The binder covers a largely greasy face of its target, built from strands and a neighbouring helix, with acidic residues around it that invite positive charge. The target is the ribosomal silencing factor RsfS from Moorellales, a protein family that keeps ribosomal subunits from joining. The binder is a nanobody, numbered here sequentially along its chain.

Target sequence: MSDILDLAQVVAKAALDKKARDVVILKMDDVTIITDYFVLCTATNRTQAQAIAGNIEHEMKDRDLKVLSREGLREATWILLDYGSVVIHIFQEDMRRFYDLETLWGDATKIEVETELIDF
Starting binder sequence: QVQLQESGGGLVQPGGSLRLSCIASGRTSDIYIMGWFRQVPGKERTFVSGINLDNGSIYYVNSVKGRFTISRDRAKNTVYLQMNSLKPEDTAVYYCAATLRSNLRSYWGQGTQVTVSS

A model of the two together, with the target as the first chain:
Amino acid sequence: MSDILDLAQVVAKAALDKKARDVVILKMDDVTIITDYFVLCTATNRTQAQAIAGNIEHEMKDRDLKVLSREGLREATWILLDYGSVVIHIFQEDMRRFYDLETLWGDATKIEVETELIDF
Amino acid sequence: QVQLQESGGGLVQPGGSLRLSCIASGRTSDIYIMGWFRQVPGKERTFVSGINLDNGSIYYVNSVKGRFTISRDRAKNTVYLQMNSLKPEDTAVYYCAATLRSNLRSYWGQGTQVTVSS
């Protein structure tokens, strides 16, 4: 899929549509072989986390992409949606700080999310 | 390759205490988070508590805050969960979990039963 980055951008925009904070795309293919991109974002509560996950799945379903696995939807402190080449992490704030994936993967290139304005 | 061995489960009355232990062996240098999940029959495993071994930060789910304490012994590659003021709702199989920094996958032990019943 030559357009895997385009897919990560679709995911990031779907998260922003549900007011996710701290949306980050990490380019993982130079750091690990398990996936090409992580998309990280933060939700303020369970309901928003679930709405973000639902919107992402809706956008992916419209492109005939089915999630390979999902974890954490009920408690929604950390939701993982695995699409193989793109893996999405939706955290509530304390869990985002606890996992600290950006520091863990500090060598991964951060990709700018394509949007007009992000005021946070 | 990481192997996890839990111990310390058992039967206690409400209000009682248990201390769970988890020893990690094998390729332990790749572990960046150790912690505990629990599972009630017919439901998915849910996160209970964890410690980030790289920065020392600790997380608890709200239902156990103030009652459970996670700690570690670096020399023994061991993580403990002190469970106080136990409630029947805490009844579950408790799994030690380790998250590897190389693939962000969690690995589980075989689990230890905790039963809180009068």
């Amino acid at each position: 899929m030559s357009d895997i980055l385009d897919l990560a951008q679709v995911v990031a925009k779907a998260a922003l549509d549900k007011k996710a904070r701290d949306v980050v795309i990490l380019k993982m293919d130079d750091v690990t072989i398990i996936t090409d991109y992580f998309v990280l974002c933060t939700a303020t509560n369970r309901t928003q986390a679930q709405a973000i996950a639902g919107n992402i799945e809706h956008e992916m379903k419209d492109r005939d992409l089915k999630v390979l696995s999902r974890e954490g939807l009920r408690e929604a402190t950390w939701i993982l949606l695995d699409y193989g080449s793109v893996v999405i992490h939706i955290f509530q704030e304390d869990m985002r700080r606890f996992y600290d994936l950006e520091t863990l993967w500090g060598d991964a290139t951060k990709i700018e999310v394509e949007t007009e304005l992000i005021d946070f | 390759q990481v192997q996890l061995q839990e111990s310390g489960g058992g039967l206690v009355q409400p209000g009682g205490s248990l201390r769970l232990s988890c020893i990690a062996s094998g390729r332990t240098s790749d572990i960046y988070i150790m912690g505990w999940f629990r599972q009630v029959p017919g439901k998915e495993r849910t996160f209970v508590s964890g410690i980030n071994l790289d920065n020392g930060s600790i997380y608890y789910v709200n239902s156990v805050k103030g009652r459970f304490t996670i700690s570690r012994d670096r020399a023994k590659n061991t993580v403990y969960l002190q469970m106080n003021s136990l409630k029947p709702e805490d009844t579950a199989v408790y799994y030690c979990a380790a998250t590897l920094r190389s693939n962000l996958r969690s690995y589980w032990g075989q689990g230890t039963q905790v039963t809180v019943s009068s």

Every structure and every outcome below is computed by a model; nothing has been measured, so real binding remains unknown.

In the starting model, the binder's first loop (CDR1) lies on target Phe98, Tyr99 and Leu104. Its second loop (CDR2) reaches Phe98 and Met95, and its third (CDR3) meets Phe38 and Asp82. This binder is the first template; a design replaces it only if predicted to bind better.

## Design 1: Arg101Met/Ser106Leu

Q: Both substitutions are in CDR3. Arg101 packs against target Leu104, while Ser106 makes no steady contact. Would the Arg101Met/Ser106Leu variant bind the target better or worse than the template?

A: Better, by prediction, and it becomes the template. Leu106 now packs on target Trp78 and Leu80, while Met101 only grazes Met28 and Leu104. The binder also shifts, bringing its Phe37 onto Trp78 and its Tyr32 to the backbone of Asp100. A likely contributor is the greasy leucine meeting a greasy surface, though the pair was tested together.

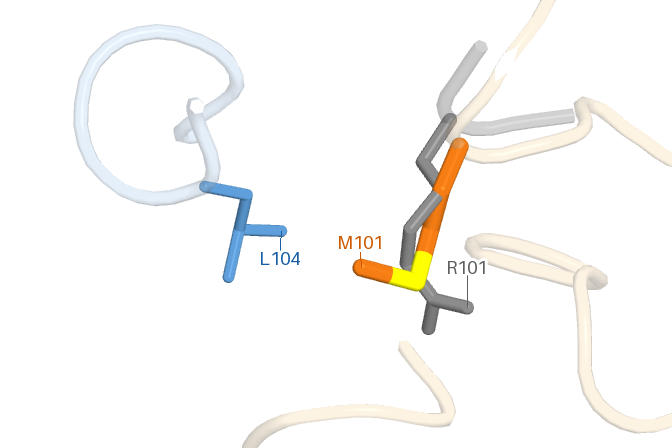
Arg101Met near target Leu104, with the old side chain in gray, the new one in orange and the target in blue; the old binder is laid onto the new pose. Here and below, any dashes link polar atoms that lie close in one sampled model; the description keeps to bonds found in a majority of the models.

## Design 2: Tyr32His/Ile58Thr

Q: In CDR1, Tyr32 packs on target Tyr99, Leu101 and Leu104, and its side chain hydrogen-bonds to the backbone of Tyr99, Asp100 and Leu101. In CDR2, Ile58 just brushes Phe98. Explain whether the Tyr32His/Ile58Thr variant gains or loses affinity compared with the template.

A: It is predicted to gain affinity, and it is the new template. His32 keeps only the bond to the Tyr99 backbone and the packing on Leu104; Thr58 still brushes Phe98. Elsewhere, binder Thr99 now packs on Trp78 and binder Leu104 on Leu40. Fewer contacts at position 32 do not explain a gain, so the cause stays open.

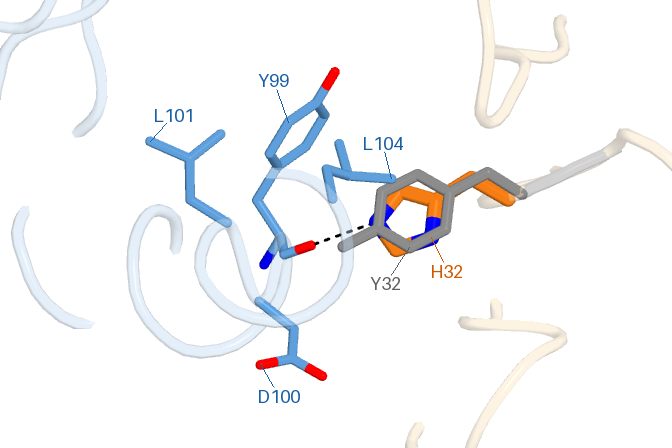
Tyr32His beside target residues Tyr99, Asp100, Leu101 and Leu104.

## Design 3: Tyr59Arg/Arg105His

Q: Tyr59 in CDR2 packs on target Thr77, Asp94, Met95 and Phe98 and hydrogen-bonds to Asp94. Arg105 in CDR3 forms salt bridges with Asp36 and Asp82 and bonds to the backbone of Gly84. Would you expect Tyr59Arg/Arg105His to loosen this binder's hold on the target?

A: Yes, it is predicted to loosen it greatly, so the template stays. The model settles on no reliable placement, leaving no new contacts to read. Histidine is shorter than arginine and mostly uncharged, so it probably serves the two aspartates poorly.

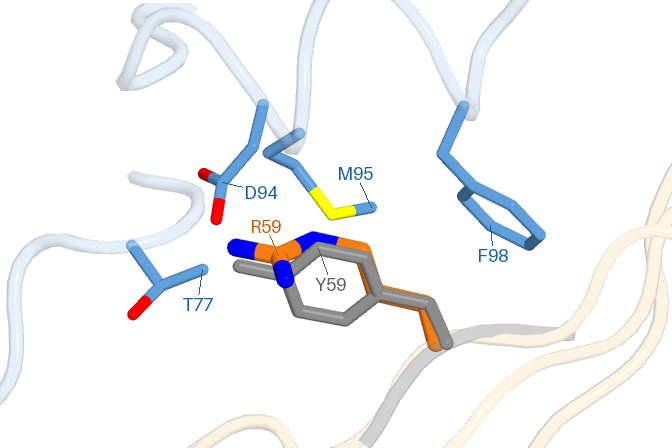
Tyr59Arg near target Thr77, Asp94, Met95 and Phe98, laid onto the earlier design's pose.

## Design 4: Tyr59Phe/Arg105Ser

Q: The same two positions change again, with the same contacts at stake: Tyr59 around Asp94 and Phe98, Arg105 between Asp36 and Asp82. Would the Tyr59Phe/Arg105Ser variant bind the target better or worse than the template?

A: Much worse, by prediction; the template is kept. Again no trustworthy pose emerges. Phenylalanine keeps the ring but lacks the hydroxyl, and serine has no charge, so polar partners on the target are probably left unsatisfied. The two effects cannot be separated.

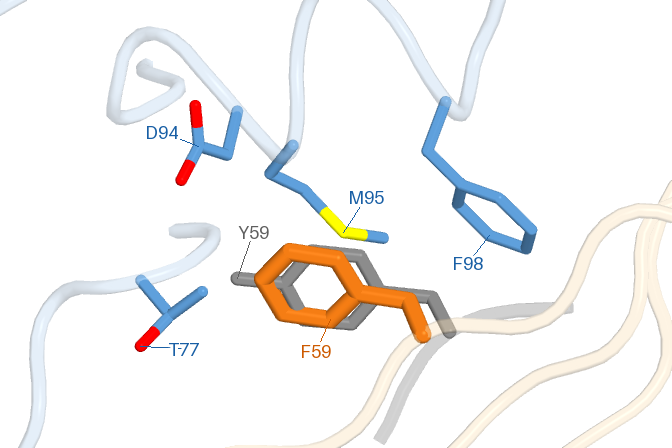
Tyr59Phe near target Thr77, Asp94, Met95 and Phe98.

## Design 5: Ser57Asn/Leu104Ile

Q: Ser57 in CDR2 lightly touches target Phe98. Leu104 in CDR3 packs among target Met28, Phe38, Leu40 and Leu104, and its backbone hydrogen-bonds to His89. Explain whether the Ser57Asn/Leu104Ile variant gains or loses affinity compared with the template.

A: It is predicted to lose a great deal of affinity, and the template is unchanged. The model gives no dependable pose. Isoleucine is as greasy as leucine, so greasiness alone does not account for the loss; its different shape may matter, or Asn57 may.

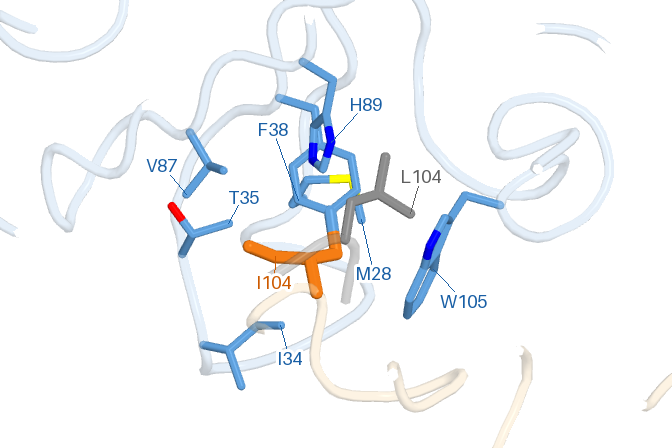
Leu104Ile among target residues including Met28, Phe38, Val87 and His89.

## Design 6: His32Met/Ile51Leu

Q: His32 bonds to the backbone of target Tyr99 and packs on Leu104; Ile51, in CDR2, barely meets Phe98. Would you expect His32Met/Ile51Leu to loosen this binder's hold on the target?

A: Yes, substantially, according to the model, and the template remains. Met32 packs on Tyr99 and Thr103, while Leu51 touches Phe98 as lightly as before. Binder Asn52 loses its bond to the Phe98 backbone, and Phe37 and Thr99 each lose a contact. Methionine probably cannot replace histidine's polar link to Tyr99.

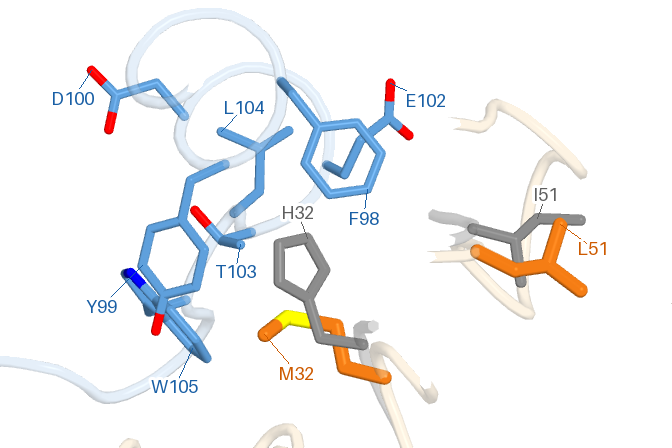
His32Met/Ile51Leu near target Phe98, Tyr99, Thr103 and Leu104.

## Design 7: Gly50Lys/Asn52Ala

Q: Both positions are in CDR2 and face target Phe98. Gly50 just touches it; Asn52 packs on it and hydrogen-bonds to its backbone. Would the Gly50Lys/Asn52Ala variant bind the target better or worse than the template?

A: Far worse, as predicted, so the template holds. No pose is reliable enough to show new contacts. Alanine has no polar group with which to replace asparagine's hydrogen bond, a likely part of the loss, though Lys50 may also contribute.

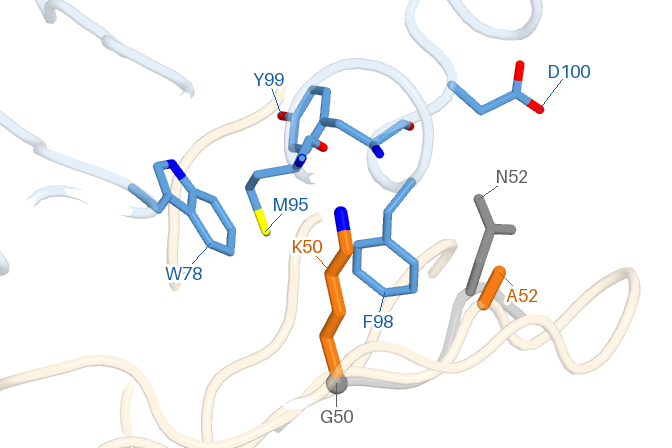
Gly50Lys/Asn52Ala near target Met95, Phe98 and Tyr99, laid onto the earlier design's pose.

## Design 8: Asp54Phe/Arg105Val

Q: Asp54 in CDR2 packs on target Thr103. Arg105 holds Asp36 and Asp82 through salt bridges and reaches the Gly84 backbone. Explain whether the Asp54Phe/Arg105Val variant gains or loses affinity compared with the template.

A: A large loss of affinity is predicted, and the template carries on. The modelled placement is too uncertain to read. Valine carries no charge, so the two target aspartates probably lose their partner; Phe54 cannot be judged separately.

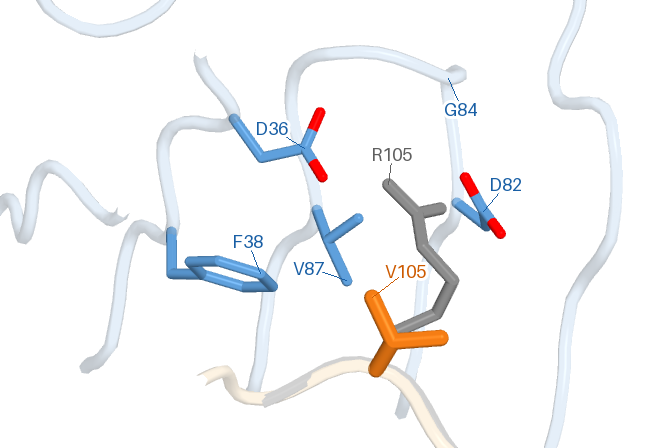
Arg105Val near target Asp36, Asp82 and Gly84, laid onto the earlier design's pose.

## Design 9: Ile33Met/Leu106Phe

Q: Ile33 in CDR1 packs on target Phe98 and Tyr99, and Leu106 in CDR3 packs on Trp78 and Leu80. Would you expect Ile33Met/Leu106Phe to loosen this binder's hold on the target?

A: Yes, the predicted hold is weaker, and the template stands. Met33 moves from Tyr99 to Trp78, and Phe106 keeps both of leucine's partners. However, binder Phe37 loses Trp78 and Leu80, and Thr99 loses Trp78. The bulkier ring may displace its neighbours, but Met33 could share the blame.

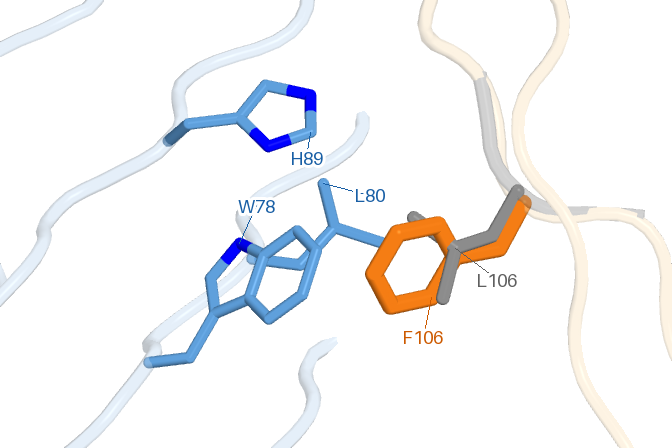
Leu106Phe near target Trp78, Leu80 and His89.

## Design 10: Ser57Ala/Thr99Ile

Q: Ser57 lightly touches target Phe98, and Thr99, in CDR3, packs on Trp78. Would the Ser57Ala/Thr99Ile variant bind the target better or worse than the template?

A: Worse, the model predicts; the template is retained. Ala57 touches Phe98 as before, and Ile99 packs on both Trp78 and Tyr99. Binder Phe37 loses Leu80, and the Arg45 backbone loses its bond to Glu71. How the substitutions cause those distant losses is not clear from the contacts.

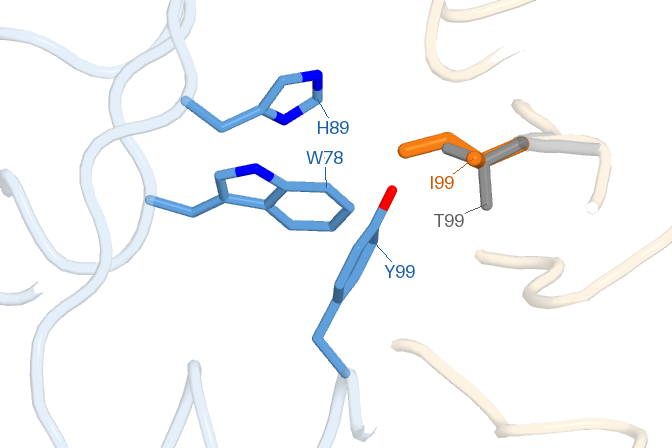
Thr99Ile near target Trp78, His89 and Tyr99.

## Design 11: Leu104Tyr/Arg105His

Q: These CDR3 neighbours do different jobs: Leu104 fills the greasy site around target Phe38 and Leu40, while Arg105 pairs with Asp36 and Asp82. Explain whether the Leu104Tyr/Arg105His variant gains or loses affinity compared with the template.

A: It is predicted to lose affinity heavily, and the template does not change. No confident placement results. Tyrosine is larger and more polar than leucine, so it probably suits the greasy site less well, while histidine may again fall short for the aspartates.

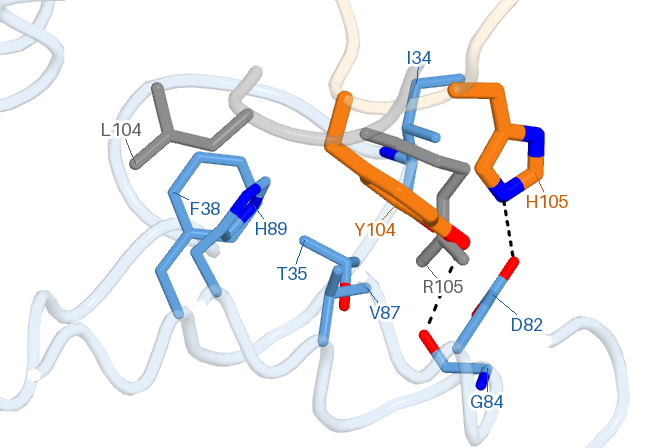
Leu104Tyr/Arg105His near target Phe38, Asp82, Gly84 and His89.

## Design 12: Asn52Asp/Leu106Pro

Q: Asn52 packs on target Phe98 and bonds to its backbone, and Leu106 packs on Trp78 and Leu80. Would you expect Asn52Asp/Leu106Pro to loosen this binder's hold on the target?

A: Yes, severely, by prediction, leaving the template in place. The model finds no stable answer for the pose. Aspartate is close to asparagine in size but negatively charged, which may spoil the contact at Phe98; rigid proline could equally be responsible.

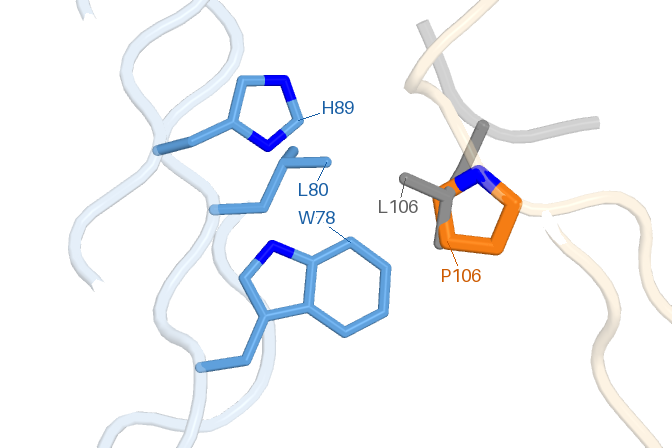
Leu106Pro near target Trp78, Leu80 and His89.

## Design 13: Gly50Trp/Ser102Tyr

Q: Gly50 in CDR2 and Ser102 in CDR3 are small residues that only skim the target, at Phe98 and Met28 respectively. Would the Gly50Trp/Ser102Tyr variant bind the target better or worse than the template?

A: Much worse, as modelled, and the template persists. New contacts cannot be read with confidence. Both replacements are far larger than the originals, so crowding is a reasonable inference, at one position or both.

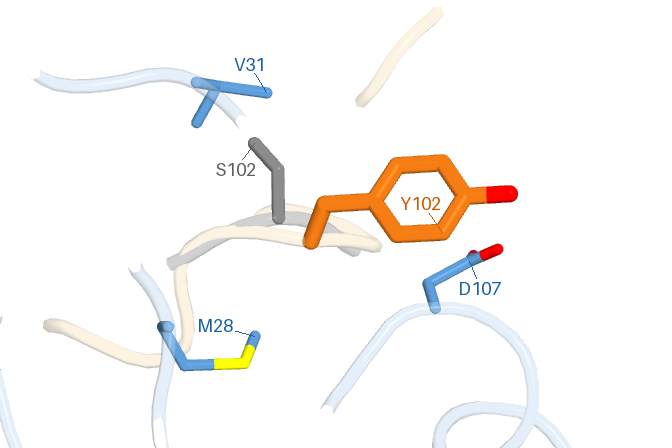
Ser102Tyr near target Met28, Val31 and Asp107, laid onto the earlier design's pose.

## Design 14: Asn52Trp/Leu104Tyr

Q: Asn52 bonds to the Phe98 backbone of the target, and Leu104 packs on Met28, Phe38, Leu40 and Leu104. Explain whether the Asn52Trp/Leu104Tyr variant gains or loses affinity compared with the template.

A: The model predicts a large loss, so the template is not replaced. Once more the pose is unresolved. Two bulky aromatic rings take the place of smaller side chains, and they probably fit poorly where those sat.

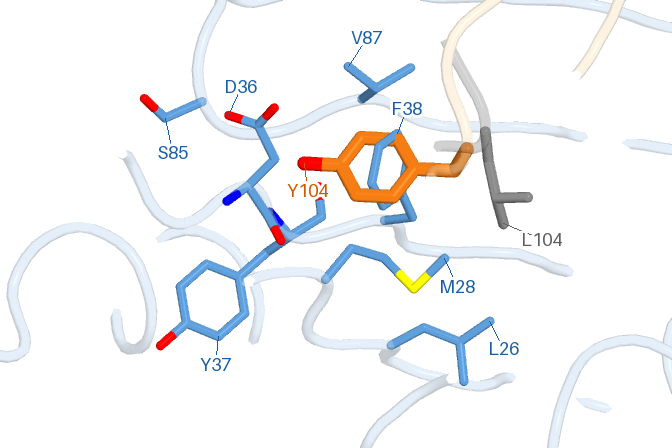
Leu104Tyr near target Met28, Phe38 and Val87, laid onto the earlier design's pose.

## Design 15: Leu104Pro/Leu106Val

Q: Two CDR3 leucines change: Leu104, set among target Met28, Phe38, Leu40 and Leu104, and Leu106, on Trp78 and Leu80. Would you expect Leu104Pro/Leu106Val to loosen this binder's hold on the target?

A: Yes, a much looser hold is predicted, and the template survives. The model commits to no clear pose. Proline and valine are both smaller than leucine, so they probably cover less of the greasy surface.

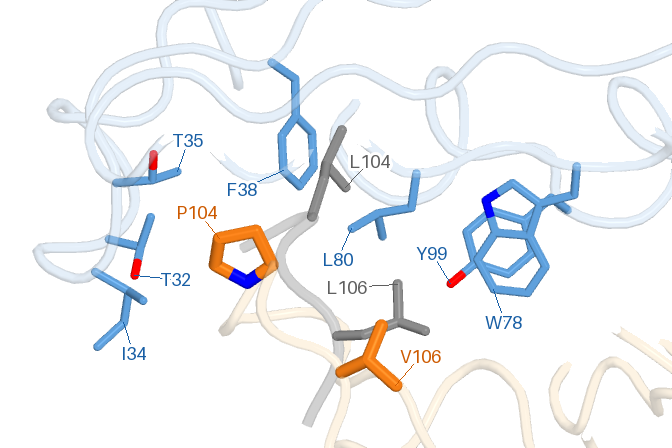
Leu104Pro/Leu106Val near target Phe38, Trp78, Leu80 and Tyr99.

## Design 16: His32Tyr/Leu104Gly

Q: His32 returns to the starting tyrosine, giving up a histidine that bonds to the Tyr99 backbone and packs on target Leu104. Binder Leu104, in its greasy site, becomes glycine. Would the His32Tyr/Leu104Gly variant bind the target better or worse than the template?

A: Worse, by prediction, and the template stays. Tyr32 keeps both of histidine's contacts, but Gly104 only grazes Phe38, Tyr99 and Trp105. Binder Asn52 also lets go of Phe98, although Thr99 gains Tyr99. Glycine has no side chain to fill the greasy site, which probably costs affinity.

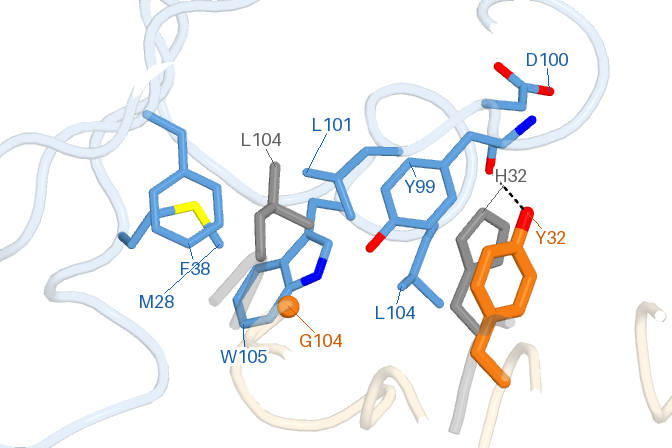
His32Tyr/Leu104Gly near target Phe38, Tyr99, Leu101 and Leu104.

## Design 17: His32Tyr/Leu106Phe

Q: His32 contacts target Tyr99 and Leu104, and Leu106 packs on Trp78 and Leu80. Explain whether the His32Tyr/Leu106Phe variant gains or loses affinity compared with the template.

A: It is predicted to lose affinity, so the template is kept. Tyr32 gains contacts with Asp100 and Leu101, and Phe106 keeps Trp78 and Leu80. Yet binder Phe37 loses those same two residues, and Asn52 loses its bond to the Phe98 backbone. The larger ring at 106 may disturb its surroundings, but Tyr32 is not cleared.

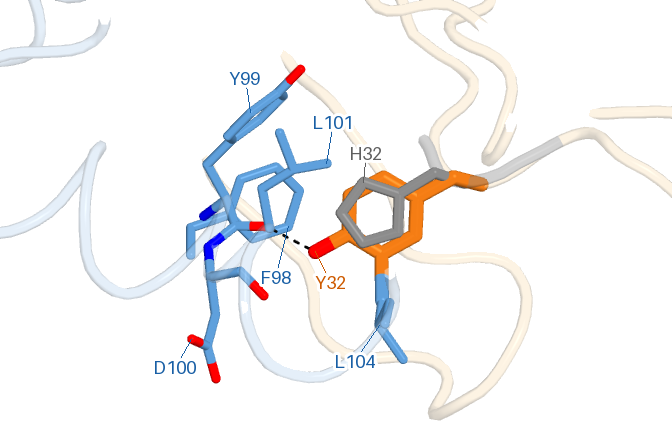
His32Tyr near target Phe98, Tyr99, Asp100, Leu101 and Leu104.

## Design 18: Met101Arg/Asn103Asp

Q: Met101 in CDR3 packs on target Thr103 and Leu104, and would return to the starting arginine. Asn103 lightly touches Met28 and Phe38. Would you expect Met101Arg/Asn103Asp to loosen this binder's hold on the target?

A: No, it is predicted to tighten it, and the design becomes the template. Arg101 packs on Leu104 but no longer on Thr103, and Asp103 touches the same residues as lightly as Asn103 did. These contacts do not explain the gain.

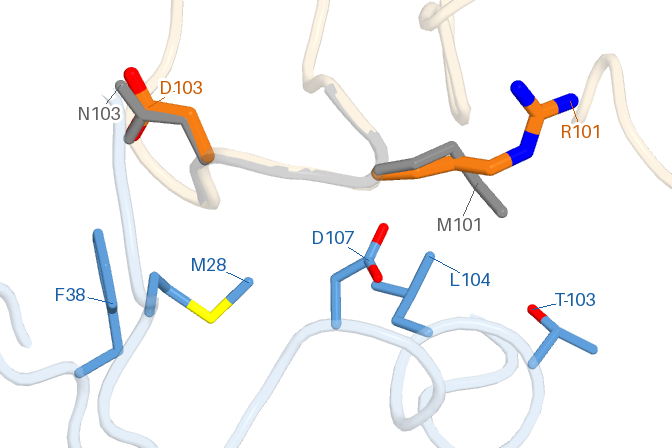
Met101Arg/Asn103Asp near target Met28, Phe38, Thr103 and Leu104.

## What this target wants from a binder

The last design is the best overall, predicted to bind far better than the starting binder. It differs from it by Tyr32His, Ile58Thr, Asn103Asp and Ser106Leu, with Arg101 restored.

Best design sequence: QVQLQESGGGLVQPGGSLRLSCIASGRTSDIHIMGWFRQVPGKERTFVSGINLDNGSTYYVNSVKGRFTISRDRAKNTVYLQMNSLKPEDTAVYYCAATLRSDLRLYWGQGTQVTVSS

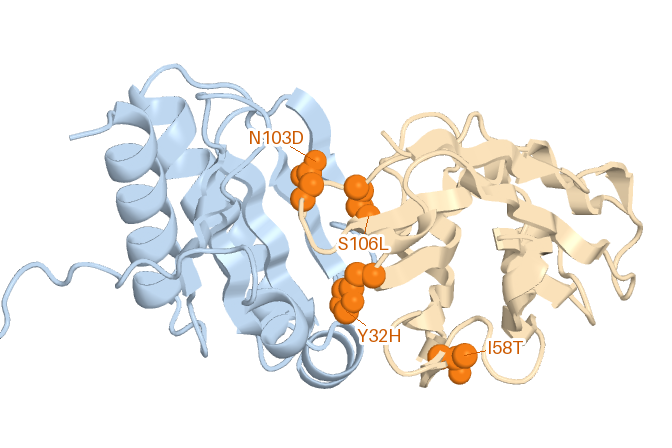
The whole complex, with the target in pale blue, the binder in pale orange and the side chains that differ from the start as orange spheres.

The predictions favor leucine at binder position 104, among target Met28, Phe38, Leu40 and Leu104: isoleucine, tyrosine, proline and glycine all coincide with losses. They also favor leucine at 106, over Trp78 and Leu80, where phenylalanine, valine and proline appear only in weaker designs. Position 105 calls for arginine's positive charge facing Asp36 and Asp82; histidine, serine and valine all accompany large losses.

In CDR2, asparagine at 52 suits the Phe98 backbone better than alanine, aspartate or tryptophan, and position 50 seems to want tiny glycine. Tyrosine at 59 has the right contacts around Asp94, but it was only ever changed alongside Arg105, so its own weight is unknown. Histidine at 32 is favored over methionine and, less surely, over tyrosine. At 101, both methionine and arginine arrived with gains, so that choice is unsettled.

What to avoid, then, is bulk at position 50, loss of charge at 105, and trading away the leucines at 104 and 106. Because every design changed two residues at once, each of these lessons is a predicted tendency rather than an isolated effect.